The target is the protein GrpE from Actinomycetes; the sequence used here may be one domain of it.

Target sequence: MADLDNLRKRYARELDRERTTERSRVAGAWLPIVDNLERAISHAGDQSDAVLDGLRGILEQALQVLEQFGYPRDAQAGVPFDPERHEVVGVVDQPDTTPGTVVEVVRPGYGDGSRQLRPAAVVVSRRGE

Starting binder, a 63-residue minibinder: MSREELERAKEELIRLALKAVREEGDPELARKFLRIAEAVMDKNLPEKTFLFYVSVFEELKAQ

The predicted pose of the binder on its target:
Amino acid sequence: MADLDNLRKRYARELDRERTTERSRVAGAWLPIVDNLERAISHAGDQSDAVLDGLRGILEQALQVLEQFGYPRDAQAGVPFDPERHEVVGVVDQPDTTPGTVVEVVRPGYGDGSRQLRPAAVVVSRRGE
Amino acid sequence: MSREELERAKEELIRLALKAVREEGDPELARKFLRIAEAVMDKNLPEKTFLFYVSVFEELKAQ
């Protein structure tokens, strides 16, 4: 009886790991589609019509689904650089800012640091030369 | 710095970061060192970005 219980626990753990891996693979495959939708909406600027409002709603639903799977959107500037959440794609001299601060997010990340589907692509500040 | 000097510096930071991963008992900090090593392995990493990662590594080591 103890051997059967240990086998059940091991099987449950293996199944959960496989589900987590597949979840991240599927979510990751959707990210280019979400990026393209967000880019299309941003090109419209502040325009408002029924189609654009509908597309913004679809984007919000997609972001909520990603968050529910454990991959919240991260596009926050003004925070310290964190190598678990951010990938540096640019460095600028900004003497008014504490060095190592995220000054711009050029592509949103998805994750909470520990479960990171994709890091945010960021521009960071450095000490001026 | 010269291209050769930059490549040697990148290899050294990778070595130091991976050593820090092995020696670090705190798994959260070890993951940060691992991320630095991974980022610096990009052969197209610009010098300014590499120097930024050096400063991050030094700050983490001071903790």

Every structure, contact and binding effect described below is computed, not measured.

## V21T

The parent sequence, meaning the best design so far, is here the starting binder. The change swaps Val21 for Thr in helix 1 of the binder. Val21 has no steady contact with the target, so this mutant tests a position away from the interface.

The predicted outcome for V21T is a binder likely looser than the parent sequence, which therefore stays in place. The model no longer places the mutant on the target with any certainty, so there are no new contacts to read. Thr is more polar than Val, but the contacts do not explain the loss.

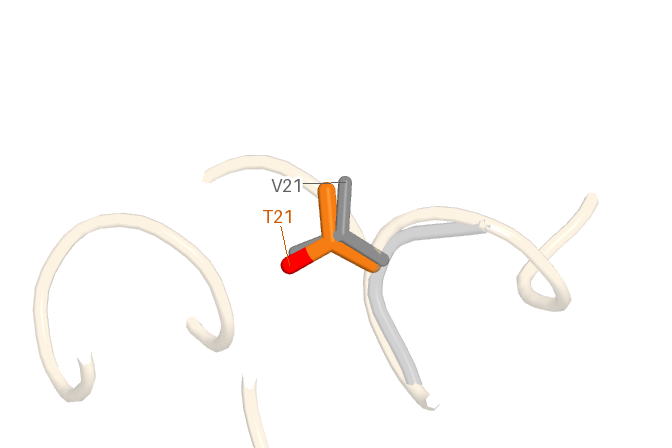
Close-up of V21T laid onto the earlier pose, with the old side chain gray and the new one orange; no target residue (blue) is close enough to be drawn. Dashes in these pictures mark polar contacts in a single prediction; a bond that most other predictions lack is treated as absent in the text.

## V56S

This change replaces Val56 with Ser in helix 3. In the parent sequence, Val56 rests against the target's Phe81, a hydrophobic contact.

Following V56S, the target is predicted to be bound better than by the parent sequence, and the mutant becomes the new parent. Ser56 still touches Phe81. Elsewhere, the binder's Arg31 now reaches the target's Ser114, Ile36 meets Pro83 and Phe52 meets Arg127, while Lys48 loses its contact with Arg126. One inference is that the smaller side chain lets the binder settle slightly differently, gaining more contacts than it gives up.

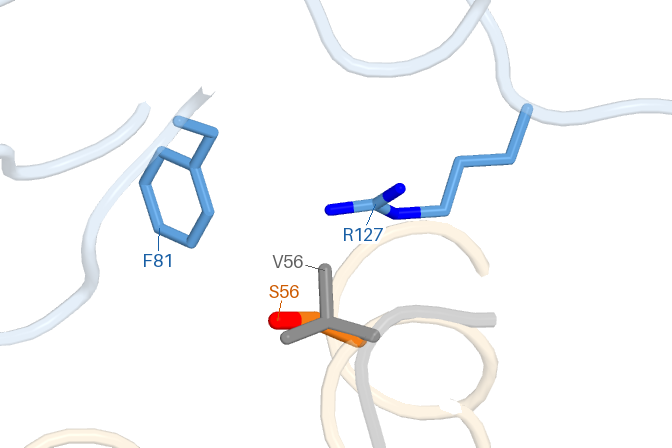
Close-up of V56S beside Phe81 and Arg127 of the target.

## F52I/Y53L

Two neighboring aromatic residues in helix 3 change together: Phe52 to Ile and Tyr53 to Leu. Phe52 lies against the target's Phe81, Val88, Gly100, Val124 and Arg127. Tyr53 touches Phe81 and Val88, and its side chain also hydrogen-bonds to the backbone of Val88.

The predicted effect of F52I/Y53L on target engagement is a large reduction relative to the parent sequence, which is kept. No dependable placement remains for either new residue. Ile and Leu are hydrophobic but not aromatic, and Leu cannot make Tyr's side-chain hydrogen bond; those losses probably matter, though the pair does not show which change costs more.

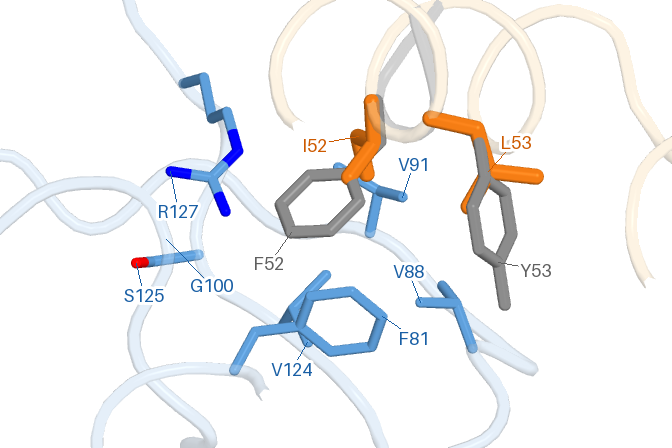
Close-up of F52I/Y53L laid onto the earlier pose, near Phe81, Val88, Val91, Gly100, Val124, Ser125 and Arg127 of the target.

## T49I

Thr49, also in helix 3, becomes Ile. The old side chain sits against the target's Val88, so this change puts a larger, more hydrophobic group beside a hydrophobic residue.

The predicted outcome for T49I is a binder likely much looser than the parent sequence, and the change is not carried forward. The model finds no reliable arrangement for Ile49 on the target. Simple matching of hydrophobic groups would not foresee this, and the contacts offer no clear reason; the added bulk may be hard to fit in this version of the binder.

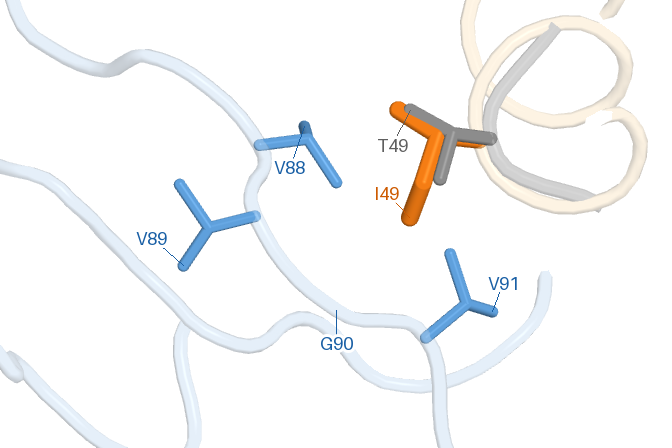
Close-up of T49I laid onto the earlier pose, near Val88, Val89, Gly90 and Val91 of the target.

## V21T/E28K

V21T returns, now joined by a change of Glu28 to Lys in helix 2. Val21 still has no steady target contact. Glu28 lies close to the target's Glu84, placing two negative charges near each other.

Following V21T/E28K, the target is predicted to be bound better than by the parent sequence, and both changes are carried forward. Thr21 remains away from the target, while Lys28 makes only slight contact with Glu84. Replacing a repulsive charge pair with an attractive one is a likely reason for the gain. V21T alone fared worse in the starting binder, which also points toward E28K, but E28K is not tested alone.

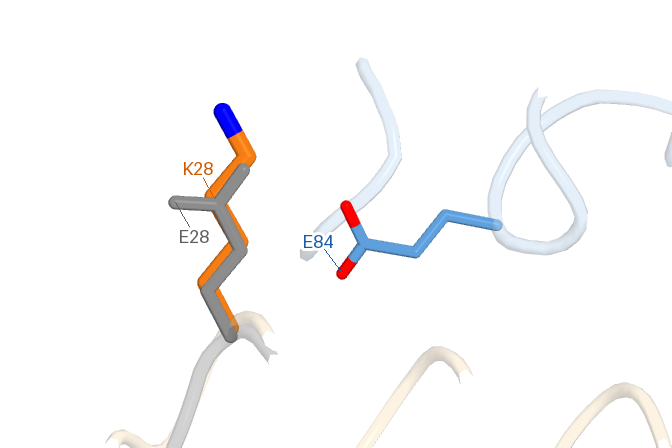
Close-up of E28K beside Glu84 of the target.

## R31A/S55G

This mutant trims two side chains: Arg31 in helix 2 becomes Ala, and Ser55 in helix 3 becomes Gly. Arg31 forms a salt bridge with the target's Glu84 and also touches Ser114. Ser55 rests against Arg127.

The predicted effect of R31A/S55G on target engagement is a large reduction relative to the parent sequence, which stays. Neither new residue has a trustworthy position at the interface. Ala has no charge with which to answer Glu84, so losing that salt bridge is a plausible cause, but the share due to S55G remains unknown.

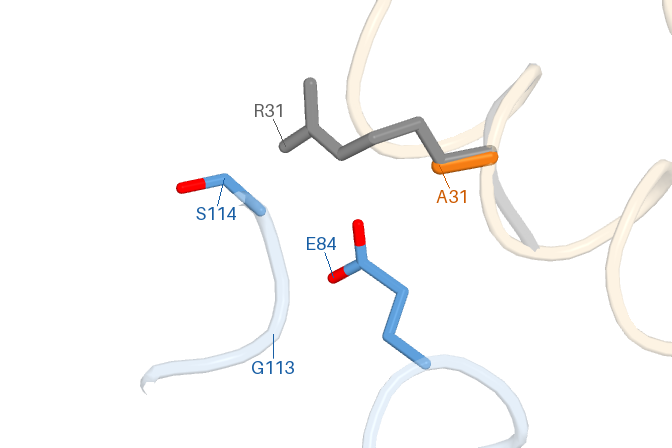
Close-up of R31A laid onto the earlier pose, near Glu84, Gly113 and Ser114 of the target.

## R35Y/K48F

Here two positively charged residues become aromatic: Arg35 in helix 2 to Tyr, and Lys48 in helix 3 to Phe. Arg35 lies along the target's Pro83 and Glu84, and its side chain hydrogen-bonds to the backbone of Gly113. Lys48 touches Val91.

The predicted outcome for R35Y/K48F is a binder likely much looser than the parent sequence, so neither change is kept. The modelled complex becomes too uncertain to supply new contacts. Tyr lacks the positive charge that Arg holds near Glu84, which may contribute; the two effects cannot be separated.

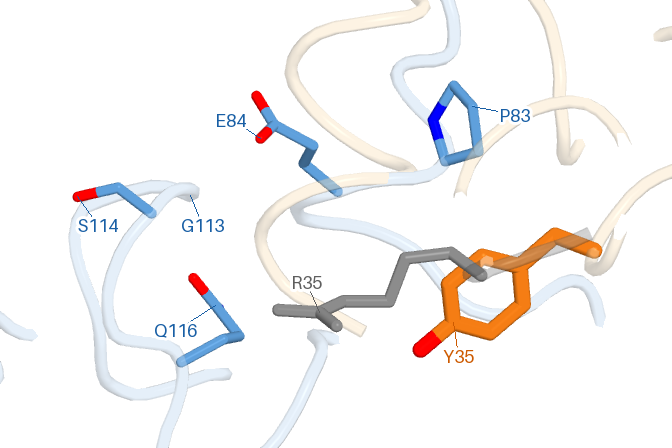
Close-up of R35Y laid onto the earlier pose, near Pro83, Glu84, Gly113, Ser114 and Gln116 of the target.

## K32F/F52Q

Lys32 in helix 2 becomes Phe, while Phe52 in helix 3 becomes Gln. Lys32 forms salt bridges with the target's Asp82 and Glu84 and also lies against Pro83. Phe52 touches Phe81, Val88, Val91, Gly100, Val124 and Arg127.

Following K32F/F52Q, the target is predicted to be bound much worse than by the parent sequence, which remains in use. No clear binding arrangement survives. The likely reason is a double mismatch: Phe cannot pair with the acidic residues, and polar Gln is a poor replacement for an aromatic ring in a largely hydrophobic patch. Which matters more is not shown.

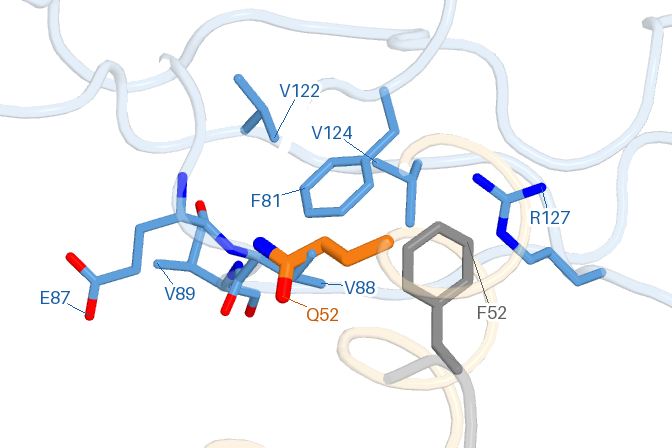
Close-up of F52Q laid onto the earlier pose, near Phe81, Glu87, Val88, Val89, Val122, Val124 and Arg127 of the target.

## K48D/S55D

Two helix 3 residues become Asp. Lys48 touches the target's Val91, and Ser55 rests against Arg127.

The predicted effect of K48D/S55D on target engagement is comparable to the parent sequence, which is retained. Asp48 still meets Val91 and Asp55 still meets Arg127. That preserved pattern fits the small effect. An acidic residue beside Arg127 could be expected to help by charge, but no net gain appears for the pair.

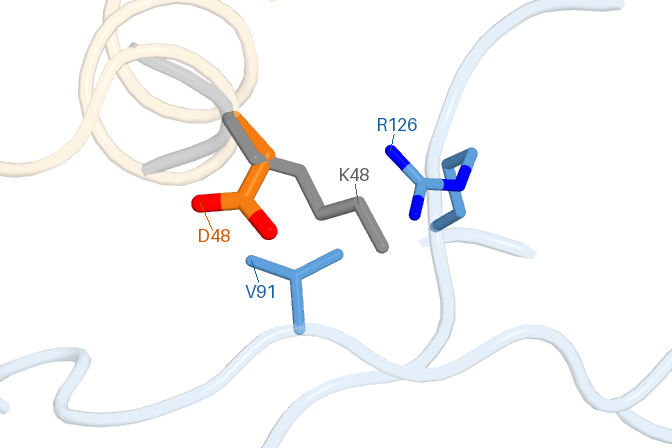
Close-up of K48D near Val91 and Arg126 of the target.

## K32H

Lys32 changes again, this time alone and to His. In the parent sequence it bridges to the target's Asp82 and Glu84 and lies against Pro83 and Glu84.

The predicted outcome for K32H is a binder likely much looser than the parent sequence, and Lys32 stays. The mutant has no well-defined placement on the target. His is shorter than Lys and usually carries little positive charge near neutral pH, so it is probably a weak partner for two acidic residues. Because this is a single change, the predicted loss belongs to position 32.

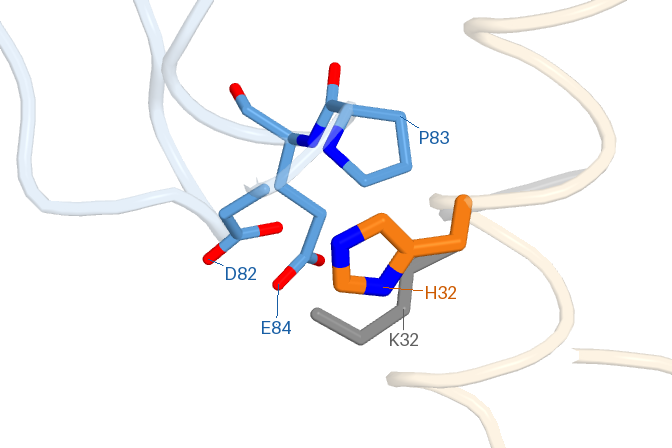
Close-up of K32H laid onto the earlier pose, near Asp82, Pro83 and Glu84 of the target.

## K48D/T49I

Two changes seen before now come together in helix 3: Lys48 to Asp and Thr49 to Ile. Lys48 touches the target's Val91, and Thr49 touches Val88.

Following K48D/T49I, the target is predicted to be bound better than by the parent sequence, and this mutant becomes the new parent. Ile49 now lies against both Val88 and Val89, while Asp48 only grazes Val91 and Arg126. Ser56 also has an added contact with Phe81. The wider hydrophobic contact of Ile is a likely contributor. T49I failed earlier without K48D, but V21T and E28K were also absent then, so the comparison does not prove that Asp48 is what makes Ile acceptable.

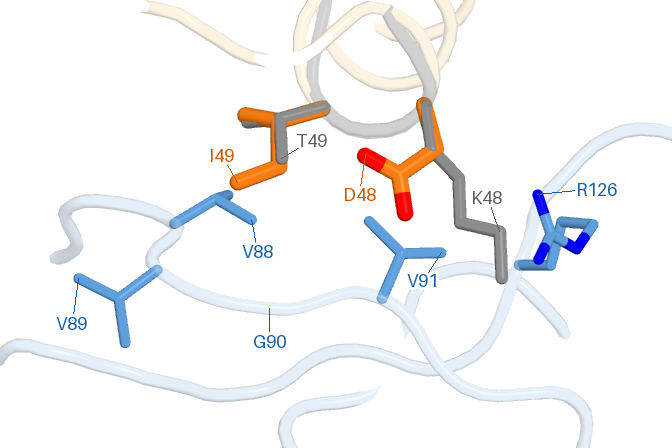
Close-up of K48D/T49I, with the old binder laid onto the new pose, near Val88, Val89, Gly90, Val91 and Arg126 of the target.

## L34I/E59D

Leu34 in helix 2 becomes Ile, and Glu59 in helix 3 becomes Asp. Leu34 has no steady target contact. Glu59 forms a salt bridge with the target's Arg127.

The predicted effect of L34I/E59D on target engagement is comparable to the parent sequence, which is kept. Asp59 retains the salt bridge, as its negative charge allows, and Ile34 remains away from the target. Ser56 loses a hydrogen bond to Arg127, with no clear net cost.

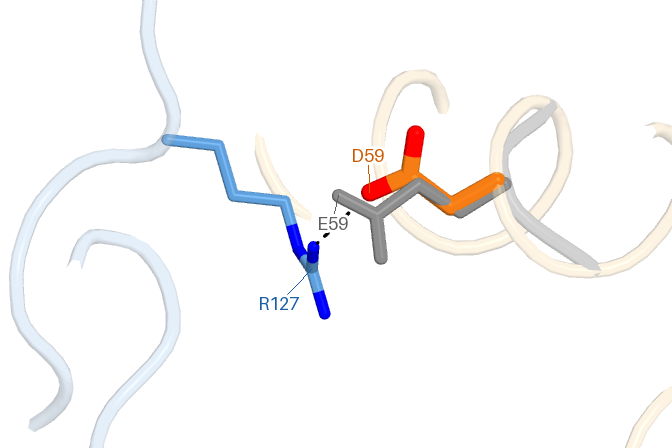
Close-up of E59D beside Arg127 of the target.

## K28E/E38L

Both changes are in helix 2. Lys28, which makes slight contact with the target's Glu84, returns to Glu; Glu38, which has no steady target contact, becomes Leu.

The predicted outcome for K28E/E38L is a binder likely much looser than the parent sequence, so neither change is adopted. Glu28 again places a negative charge near Glu84, which is probably unfavorable. Leu38 still makes no steady target contact, and the contacts alone do not account for so large a loss.

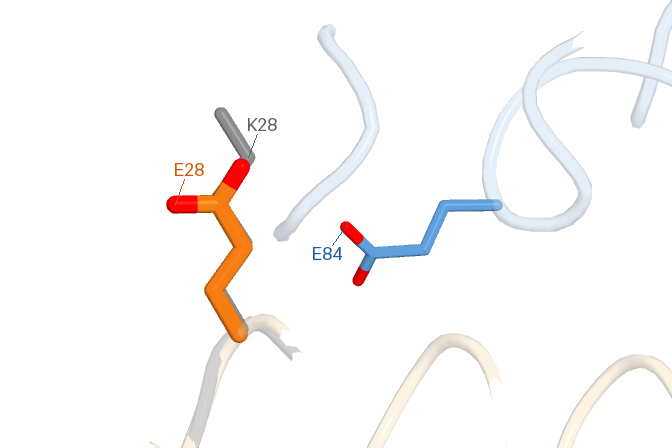
Close-up of K28E beside Glu84 of the target.

## I49R/Y53L

In helix 3, Ile49 becomes Arg and Tyr53 becomes Leu. Ile49 lies against the target's Val88 and Val89. Tyr53 touches Phe81 and Val88 and hydrogen-bonds through its side chain to the Val88 backbone.

Following I49R/Y53L, the target is predicted to be bound much worse than by the parent sequence, which stays. The model cannot settle either residue at the interface. A charged Arg suits two valines poorly, and Leu lacks Tyr's hydrogen-bonding group; either loss, or both, could be responsible.

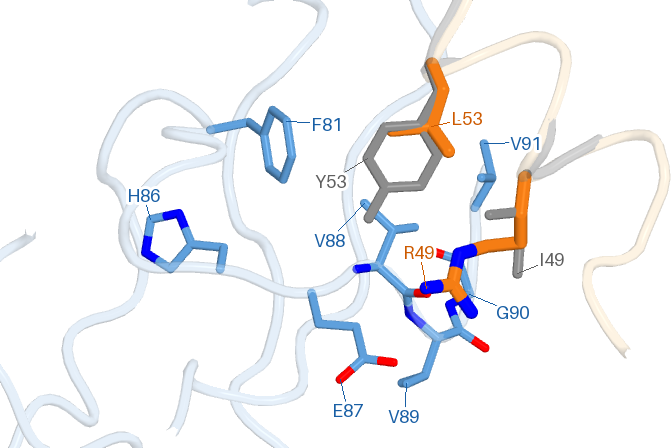
Close-up of I49R/Y53L laid onto the earlier pose, near Phe81, His86, Glu87, Val88, Val89, Gly90 and Val91 of the target.

## K28E/S56V

This mutant restores the starting residues at two positions: Glu28 in helix 2 and Val56 in helix 3. Lys28 lightly touches the target's Glu84. Ser56 meets Phe81 and hydrogen-bonds to Arg127.

The predicted effect of K28E/S56V on target engagement is comparable to the parent sequence, which is retained. Glu28 sits near the like-charged Glu84, but Val56 touches both Phe81 and Arg127, and Ser55 gains a hydrogen bond to Arg127. These gains may offset the losses.

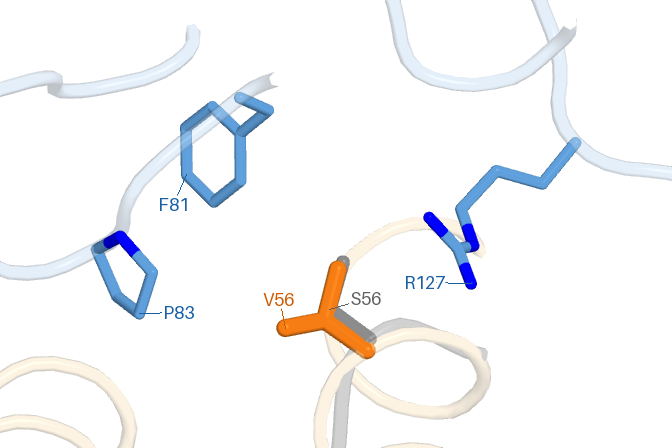
Close-up of S56V near Phe81, Pro83 and Arg127 of the target.

## R31M/E38V

Arg31 becomes Met and Glu38 becomes Val, both in helix 2. Arg31 forms a salt bridge with the target's Glu84 and touches Ser114; Glu38 has no steady target contact.

The predicted outcome for R31M/E38V is a binder likely much looser than the parent sequence, which remains. No dependable contacts can be read for the mutant. Met offers length without charge, so it cannot replace the salt bridge. That is a plausible cause, but E38V may also contribute.

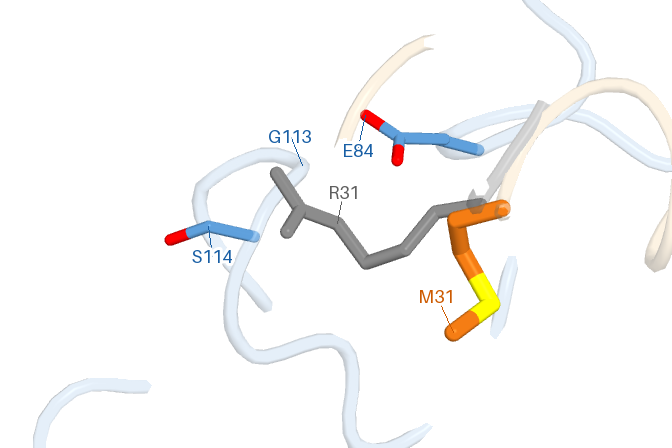
Close-up of R31M near Glu84, Gly113 and Ser114 of the target.

## K28E/M41K

Lys28 becomes Glu once more, now with Met41 changed to Lys, both in helix 2. Lys28 lightly touches the target's Glu84, while Met41 has no steady target contact.

Following K28E/M41K, the target is predicted to be bound much worse than by the parent sequence, and neither change is kept. The binding arrangement becomes unclear. K28E was tolerated alongside S56V, so M41K is the likelier source of the loss, but the contacts do not explain it.

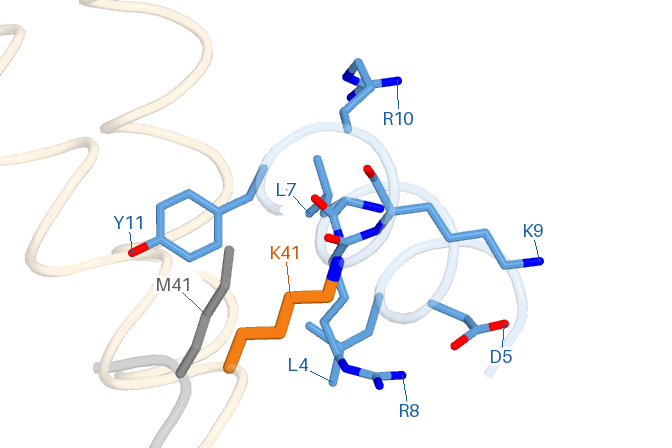
Close-up of M41K laid onto the earlier pose, near Leu4, Asp5, Leu7, Arg8, Lys9, Arg10 and Tyr11 of the target.

## The final design

The overall best is the K48D/T49I mutant, which also carries V21T, E28K and V56S. It is predicted to bind far better than the starting binder.

Final sequence: MSREELERAKEELIRLALKATREEGDPKLARKFLRIAEAVMDKNLPEDIFLFYVSSFEELKAQ

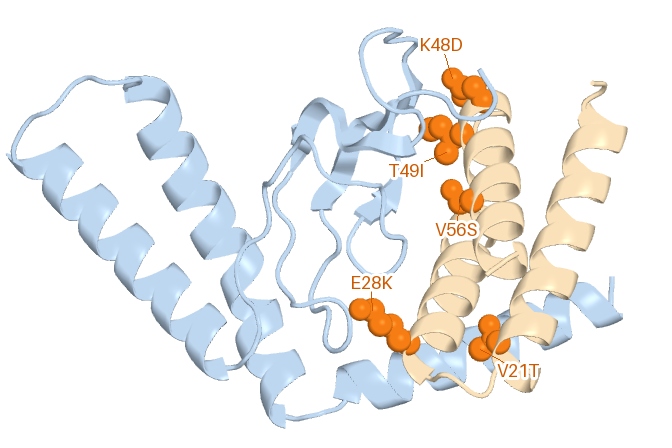
The whole final complex, with the target pale blue, the binder pale orange and the side chains that differ from the start shown as orange spheres.

## What this target wants from a binder

The predictions favor positive side chains on helix 2, facing the target's acidic Asp82 and Glu84. Lys32 has the clearest support, since changing it alone to His is predicted to be very costly. Arg31 and Arg35 appear to play similar roles, though they were changed only in pairs. Lys at 28 is favored over Glu by charge, but its benefit is less certain.

On helix 3, the predictions favor aromatic residues at 52 and 53 against Phe81, Val88 and neighboring residues, again with evidence only from pairs. Ile49 suits Val88 and Val89 in the final design, but not in every version of the binder. Position 48 accepts Asp, and position 56 accepts Ser or Val. An acidic residue at 59 suits Arg127.

The predictions advise against removing positive charge near Asp82 and Glu84, or placing polar or charged groups against the hydrophobic patch. They also urge caution at positions 38 and 41: pairs that include changes there fare badly, even though neither residue steadily touches the target.